Researcher: How does the starting nanobody sit on its target, a bacterial DUF2442 domain-containing protein?

Target: MTHPIYKILSIKIIAPYTLELMFDDNTVKKIDFRNILHGEMFTPLKDLKLFNQVKIDPEVFTIVWPNGADFDPALLHDWEKHEKELVERLTLKDSIT

Starting nanobody: AVQLQASGGGFVQPGGSLRLSCAASGFTFSLYNMGWFRQAPGKEREFVSYIQAITGATYYEDSVKGRFTISRDNSKNTVYLQMNSLRAEDTATYYCAAGDPTSRGIRPYKYSYWGQGTQVTVSS

Predicted structure:
């Protein structure tokens, strides 16, 4: 295995578009998703009612929304390292499509 | 038009090696997770490996860990699967696919673009 496989064990909605996530390595992360709501899969989540339907997929242990949007847990676990690049790539996908 | 062209399959004896390639065009390659899936006759398509667009992280189905290595070269718009220590159970059509850079890409529905596949046959 080249990289750790993280599992997300729990979710709390702690503010609009902000989730608290607990990982299987006992890391707790608070992530504001507002800046990443771009592109075909994530733009619909600007509707807070849809955003708040987030759940843990029990087969793969990551967060998922009813429209199928999800995240690789490693992106969330190390969010601070990846957020800027993720925002850029999602914004570029908006421009291309 | 989007195209994913898989190649490098063939016949190999158990214990042998093959390197699959998947050349991409028609989309911005660096923005996509790239994955390999396989399907044997009479079985469901199964996850083999994917490489994360943003982090470069690599993931493998348990039965191929330590034997297969996924890699990508964004300058050539190509994803690779190095397959070592091949076994009869690895016999399948191997498909490359491109999907959203955020996703946990172990399920086929996470992938928007699919290659035609390349056949790998492992027999003595």
């Amino acid at each position: 295995m080249t990289h750790p496989i993280y599992k997300i064990l729990s979710i709390k909605i702690i503010a609009p578009y902000t989730l608290e996530l607990m990982f299987d390595d006992n890391t707790v992360k608070k992530i504001d998703f507002r800046n990443i709501l771009h592109g075909e899969m994530f733009t619909p989540l600007k509707d807070l009612k849809l955003f708040n339907q987030v759940k843990i997929d029990p087969e793969v242990f990551t967060i998922v929304w009813p429209n199928g949007a999800d995240f690789d847990p490693a992106l969330l676990h190390d969010w601070e390292k990846h957020e800027k690049e993720l925002v850029e790539r999602l914004t570029l996908k908006d421009s291309i499509t | 038009a989007v195209q994913l062209q898989a190649s490098g399959g063939g016949f190999v004896q158990p214990g042998g090696s093959l390197r699959l390639s998947c050349a991409a065009s028609g989309f911005t390659f660096s923005l996509y997770n790239m994955g390999w899936f396989r399907q044997a006759p009479g079985k469901e398509r199964e996850f083999v490996s994917y490489i994360q667009a943003i982090t470069g992280a690599t993931y493998y189905e348990d039965s191929v860990k330590g034997r297969f290595t996924i890699s990508r070269d964004n300058s050539k718009n190509t994803v690779y699967l190095q397959m070592n220590s091949l076994r009869a159970e690895d016999t399948a059509t191997y498909y490359c696919a491109a999907g959203d850079p955020t996703s946990r890409g172990i399920r086929p529905y996470k992938y928007s673009y699919w290659g035609q596949g390349t056949q790998v046959t492992v027999s003595s």

Modeller: All structures and outcomes here are predictions, untested by experiment. Numbering runs sequentially along each chain, without an antibody scheme.

CDR1 meets the target helix around R89, while CDR2 lies against target L75 and H82 and hydrogen-bonds to D72. In CDR3, T102 nestles against target F42 and F71, and R107 and K110 pair with acidic target loop residues. Each variant modifies the best design so far, the reference.

Researcher: What about Q to D at position 52?

Modeller: In CDR2, Q52 rests against target D72 and L75. The change is predicted to weaken binding. The variant cannot be placed reliably, but an acid beside target D72 may be repelled.

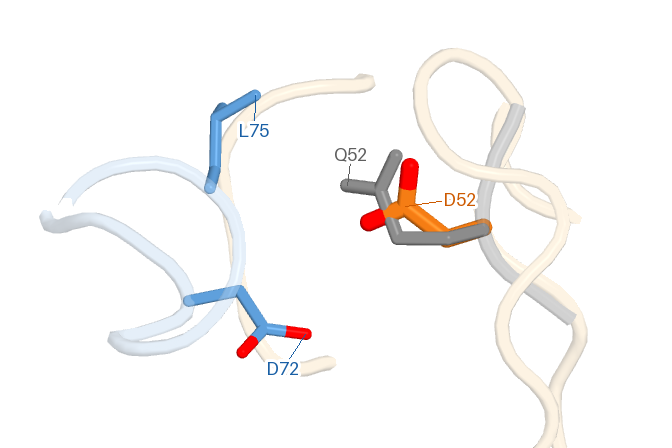
Q to D at position 52 near target D72 and L75, with the old side chain gray, the new one orange and target residues blue. The close-ups each come from a single predicted structure, whose polar contacts are dashed; the discussion ignores those that don't recur across predictions.

Researcher: And T to F at 28, L to D at 31 and R to N at 107?

Modeller: In CDR1, T28 grazes target I96, and L31 contacts R89 and L92. In CDR3, R107 forms salt bridges with target D57 and E59. Predicted binding is reduced, and the geometry is uncertain. Losing hydrophobic contact or charge pairing could each contribute.

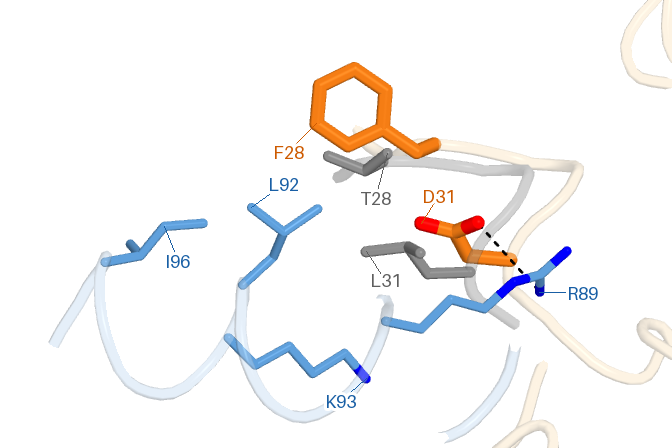
L to D at 31 and T to F at 28, near target R89, L92 and I96.

Researcher: What of L to M at 31, Q to V at 52 and I to H at 54?

Modeller: L31 and Q52 sit as described, and CDR2's I54 lies among target L75, H82, E85, L86 and R89. The combination is predicted to destabilize the complex greatly. No dependable arrangement emerges. Histidine may suit that partly hydrophobic patch poorly, but its effect is not isolated.

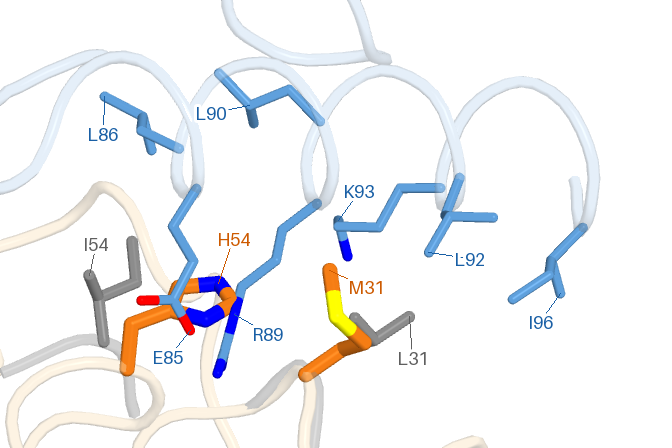
I to H at 54 and L to M at 31, overlaid on the reference pose near target L86, R89 and L92.

Researcher: And Y to H at 50, I to K at 54 and T to F at 102?

Modeller: CDR2's Y50 hydrogen-bonds to target D72, and I54 occupies that same patch. Binder T102 touches target F42, F71, L86 and L90 and bonds to the D70 and D72 backbone. Predicted binding is sharply reduced. The placement is unreliable, so buried charge and crowding are only possibilities.

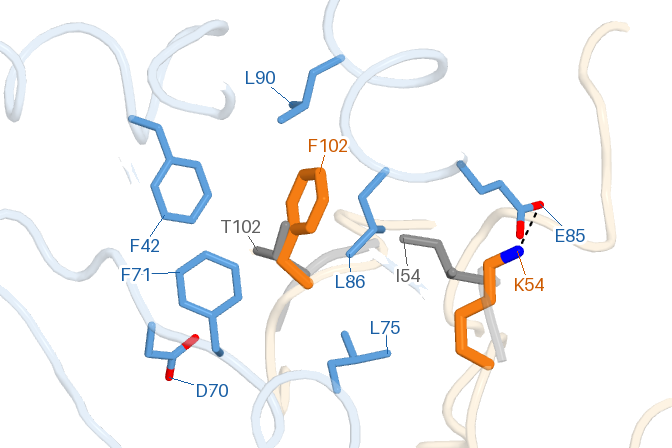
T to F at 102 and I to K at 54, near target F42, F71 and L86.

Researcher: What does S to K at position 103 do?

Modeller: This CDR3 serine hydrogen-bonds to target D70. Lysine is predicted to weaken binding greatly. Its contacts are uncertain, but a long side chain may not fit here, despite the nearby acid.

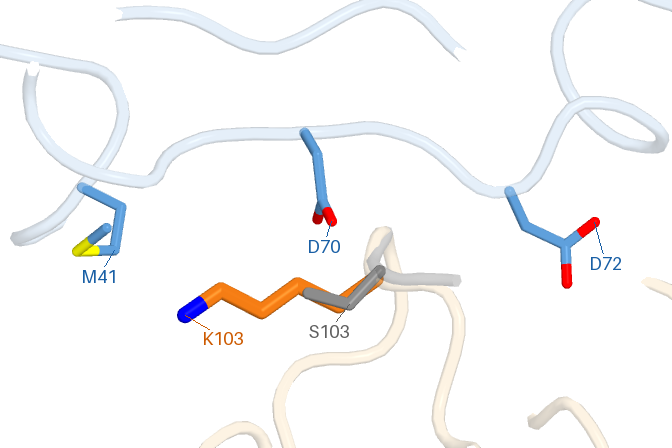
S to K at 103, near target M41, D70 and D72.

Researcher: And P to L at position 101?

Modeller: In CDR3, P101 leans on target K93. Leucine is predicted to stabilize the complex, and this variant becomes the reference. L101 reaches target L86, R89 and L90, while binder T102 trades target L90 for L75. Leucine probably covers the helix's hydrophobic face better.

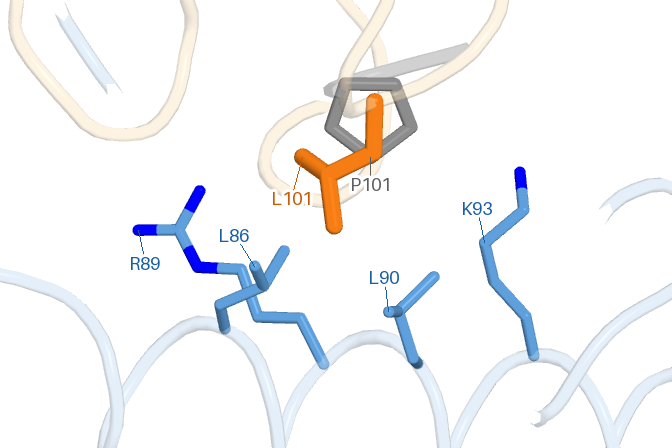
P to L at 101, near target L86, R89, L90 and K93.

Researcher: What about S to G at position 103?

Modeller: That removes the hydroxyl available to target D70. Predicted binding is improved, and glycine joins the reference. It only skims target D70, F71 and D72, and binder D100 now sits near the like-charged target D70. These contacts don't explain the gain; given the lysine result, the loop may need room or flexibility here.

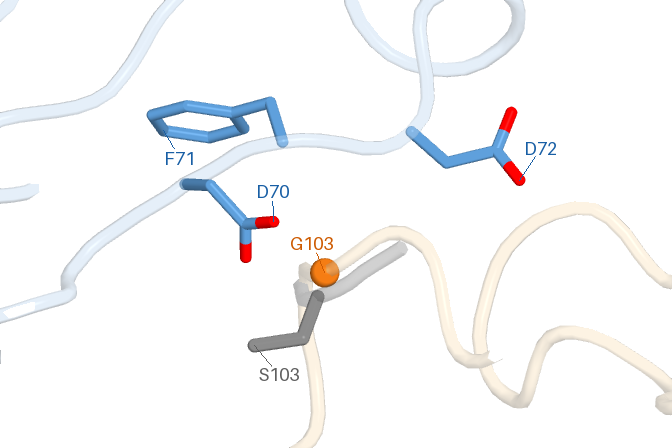
S to G at 103, near target D70, F71 and D72.

Researcher: And S to T at position 30?

Modeller: In CDR1, the S30 backbone hydrogen-bonds to target R89. Predicted binding is essentially unchanged, so serine stays. Threonine merely brushes that arginine, suggesting the bond contributes little.

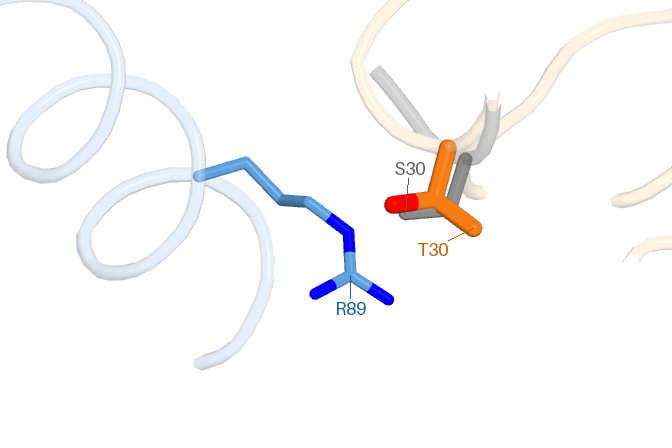
S to T at 30, beside target R89.

Researcher: How about R to F at position 104?

Modeller: In CDR3, R104 lies against target V60 and P73. The change is predicted to weaken binding. Phenylalanine keeps those neighbors and adds target T62, D72 and a backbone bond to D70, while binder D100 pairs with target K93. The contacts leave the loss unexplained.

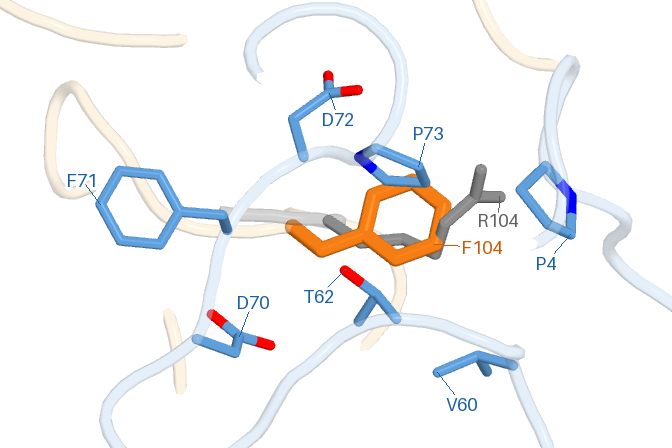
R to F at 104, near target V60, T62, D72 and P73.

Researcher: And R to Y at position 107?

Modeller: R107 forms salt bridges with target D57 and E59. Tyrosine is predicted to destabilize the complex. It rests on target V60 instead, which probably fails to repay the lost charge pairs.

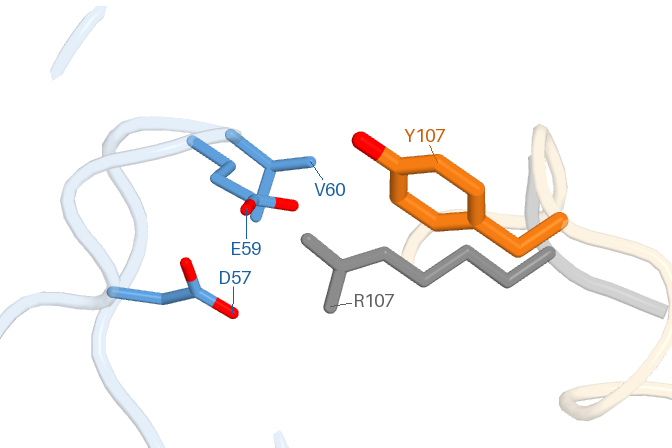
R to Y at 107, near target D57, E59 and V60.

Researcher: What if N to S at 33 accompanies R to F at 104 and R to Y at 107?

Modeller: CDR1's N33 has no persistent target contact, and both arginines sit as before. Predicted binding is about unchanged, so the reference stands. F104 meets target I5, V60, D72 and P73, and Y107 touches V60. Binder T58 and Y60 gain contacts with the target's N-terminus, while I54 and K110 lose some elsewhere. Each aromatic change is unfavorable alone, so serine or the pairing itself may compensate.

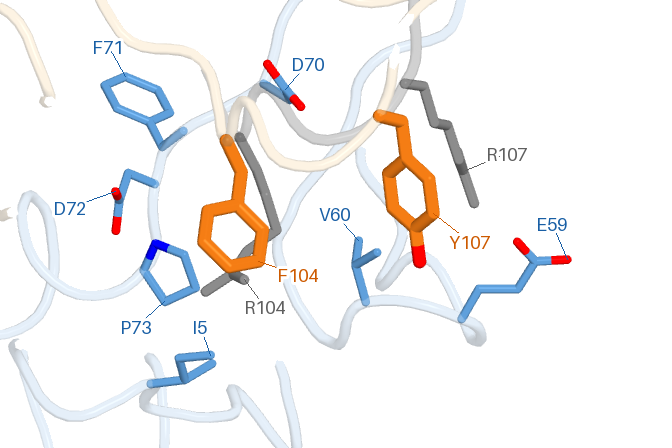
R to F at 104 and R to Y at 107, near target I5, V60 and P73.

Researcher: And I to H at 54, R to D at 104 and R to K at 107?

Modeller: I54 sits by target L75 and L86, R104 by target V60 and P73, and R107 by the acidic pair. Predicted binding is greatly reduced. H54 hydrogen-bonds to target H82 but loses L75 and R89. D104 retains only target V60, K107 retains only E59, and binder Q52 and T55 lose contacts too. Both loops seem to loosen, though no single change can be blamed.

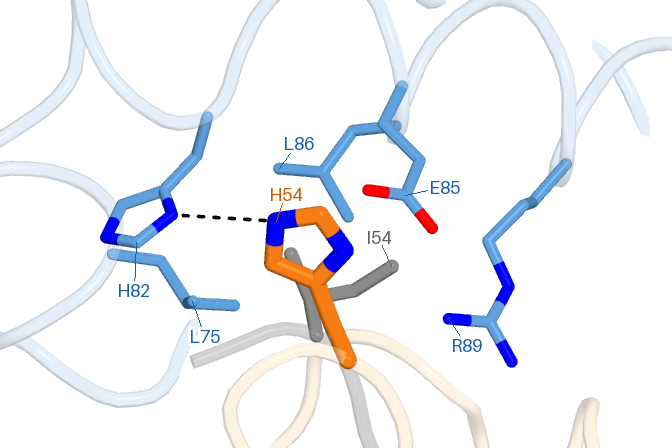
I to H at 54, near target L75, H82, L86 and R89.

Researcher: What about K to R at position 110?

Modeller: CDR3's K110 pairs with target D70 and hydrogen-bonds to the G68 backbone. Arginine is predicted to weaken binding. Both interactions persist, so the contacts offer no explanation; the bulkier head may fit less well.

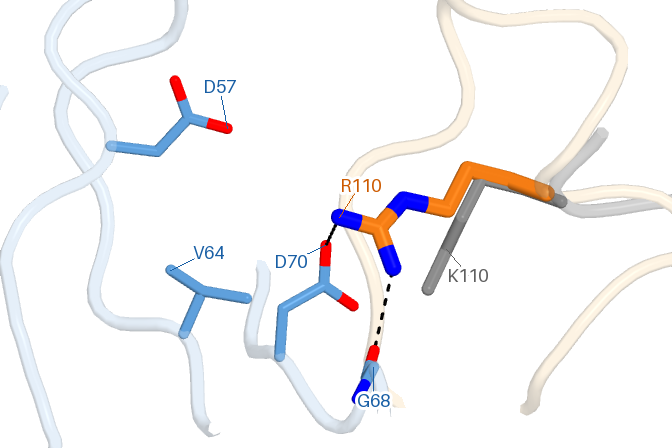
K to R at 110, near target G68 and D70.

Researcher: And Y to A at position 32?

Modeller: In CDR1, Y32 just reaches target K93. Predicted binding is essentially unchanged, and tyrosine stays. Alanine makes no lasting contact, so the ring appears peripheral.

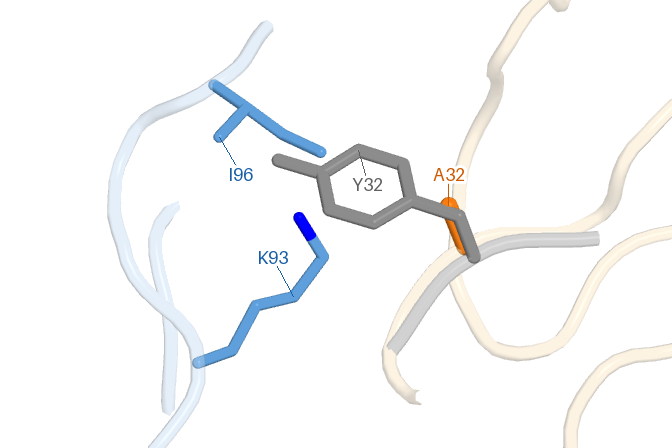
Y to A at 32, near target K93 and I96.

Researcher: What about N to S at 33, R to F at 104 and I to F at 106?

Modeller: N33 lacks a regular partner, R104 touches target V60 and P73, and CDR3's I106 also touches V60. Together the changes are predicted to strengthen binding, and all three enter the reference.

F104 spreads over target I5, V60, D72 and P73, F106 grazes I5 and V60, and S33 still has no steady partner. Binder Y60 gains target T2, while binder Y50, I54 and R107 lose their links to target D72, E85 and D57, respectively. F104 may need its companions to use this largely hydrophobic surface, but the credit cannot be divided.

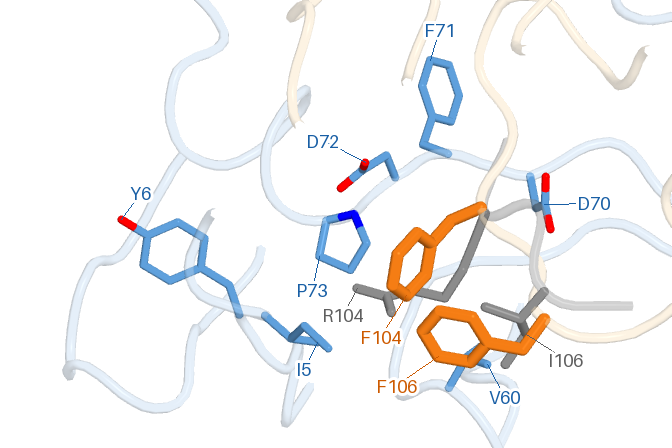
R to F at 104 and I to F at 106, near target I5, V60 and P73.

Researcher: How does R to Y at position 107 fare in this reference?

Modeller: R107 now pairs only with target E59. Predicted binding is about unchanged, and arginine stays. Tyrosine again meets target V60, and binder Y50 regains its bond to target D72. With the D57 bridge already gone, there may be less to lose.

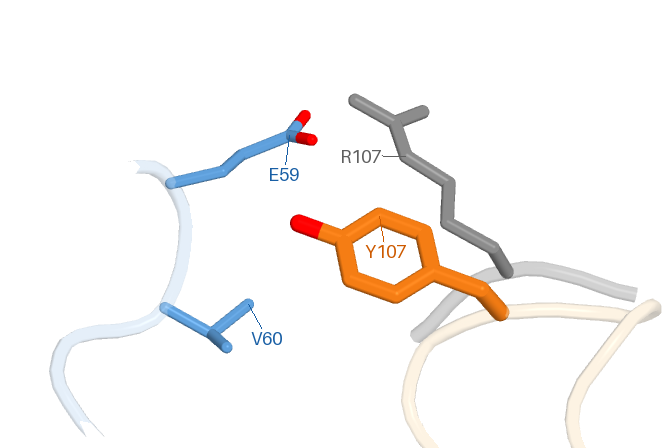
R to Y at 107, near target E59 and V60.

Researcher: And T to R at position 102?

Modeller: T102 touches target F42, F71 and L75. Its hydroxyl bonds to the target's backbone at D70, and its main chain does so at D72. Arginine is predicted to destabilize the complex. It reaches the backbone of target I36 and H38 but loses the D70 bond, which the new contacts apparently cannot replace.

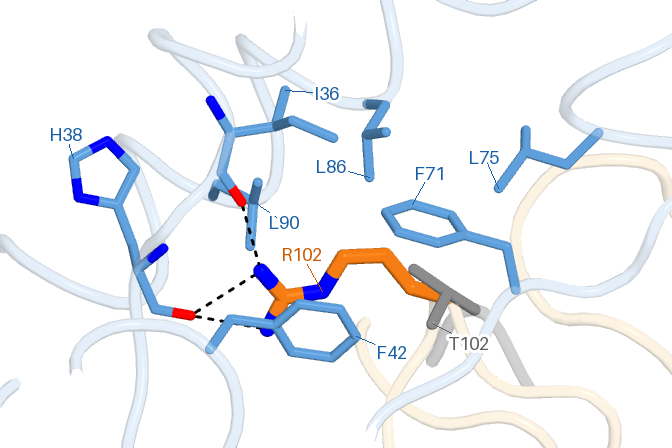
T to R at 102, near target I36, H38, F42 and F71.

Researcher: And T to V at position 102?

Modeller: This replaces the hydroxyl bonded to target D70 with a methyl. Predicted binding is reduced. Valine keeps the hydrophobic neighbors and the main-chain bond to target D72 and adds L86, but lacks the D70 bond. Since the shapes are so similar, the hydroxyl probably matters.

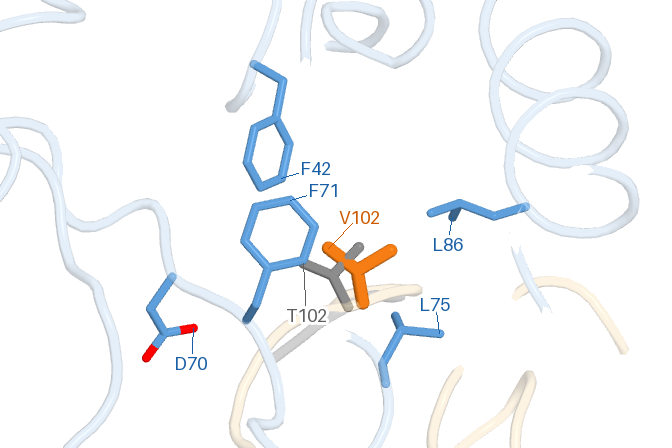
T to V at 102, near target F42, D70, F71 and L75.

Researcher: Which design is best overall?

Modeller: The one carrying N to S at 33, P to L at 101, S to G at 103, R to F at 104 and I to F at 106. Its predicted binding is greatly improved over the start, and its interface is modelled with confidence.

Its sequence: AVQLQASGGGFVQPGGSLRLSCAASGFTFSLYSMGWFRQAPGKEREFVSYIQAITGATYYEDSVKGRFTISRDNSKNTVYLQMNSLRAEDTATYYCAAGDLTGFGFRPYKYSYWGQGTQVTVSS

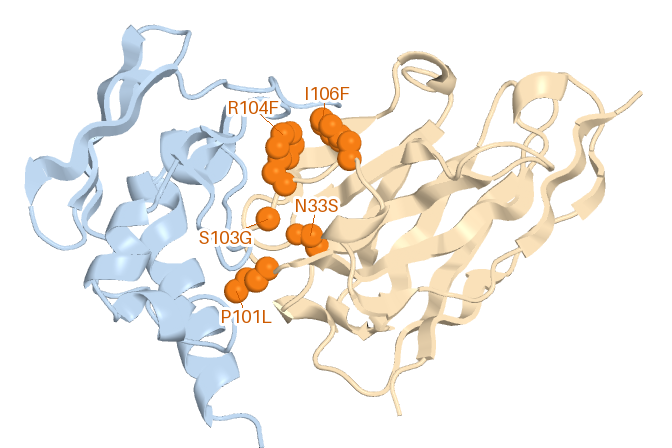
The whole final complex, with the target pale blue, the binder pale orange and side chains that differ from the start as orange spheres.

Researcher: What does this target want from a binder?

Modeller: The predictions favor a CDR3 anchored by threonine at 102, which bonds to the target backbone amid hydrophobic neighbors. They favor leucine at 101 against the target helix, glycine at 103, and lysine at 110 facing target D70. Phenylalanine at 104 suits target I5, V60 and P73, but gives a gain only alongside binder S33 and F106. Arginine at 107 complements the acidic loop, though its value depends on context.

In CDR2, the predictions favor keeping neutral Q52 and hydrophobic I54, although the evidence for I54 comes only from combined changes. Binder positions 30 and 32 appear tolerant. The changes to avoid are aspartate at 52, lysine at 103, arginine at 110 and loss of the hydroxyl at 102.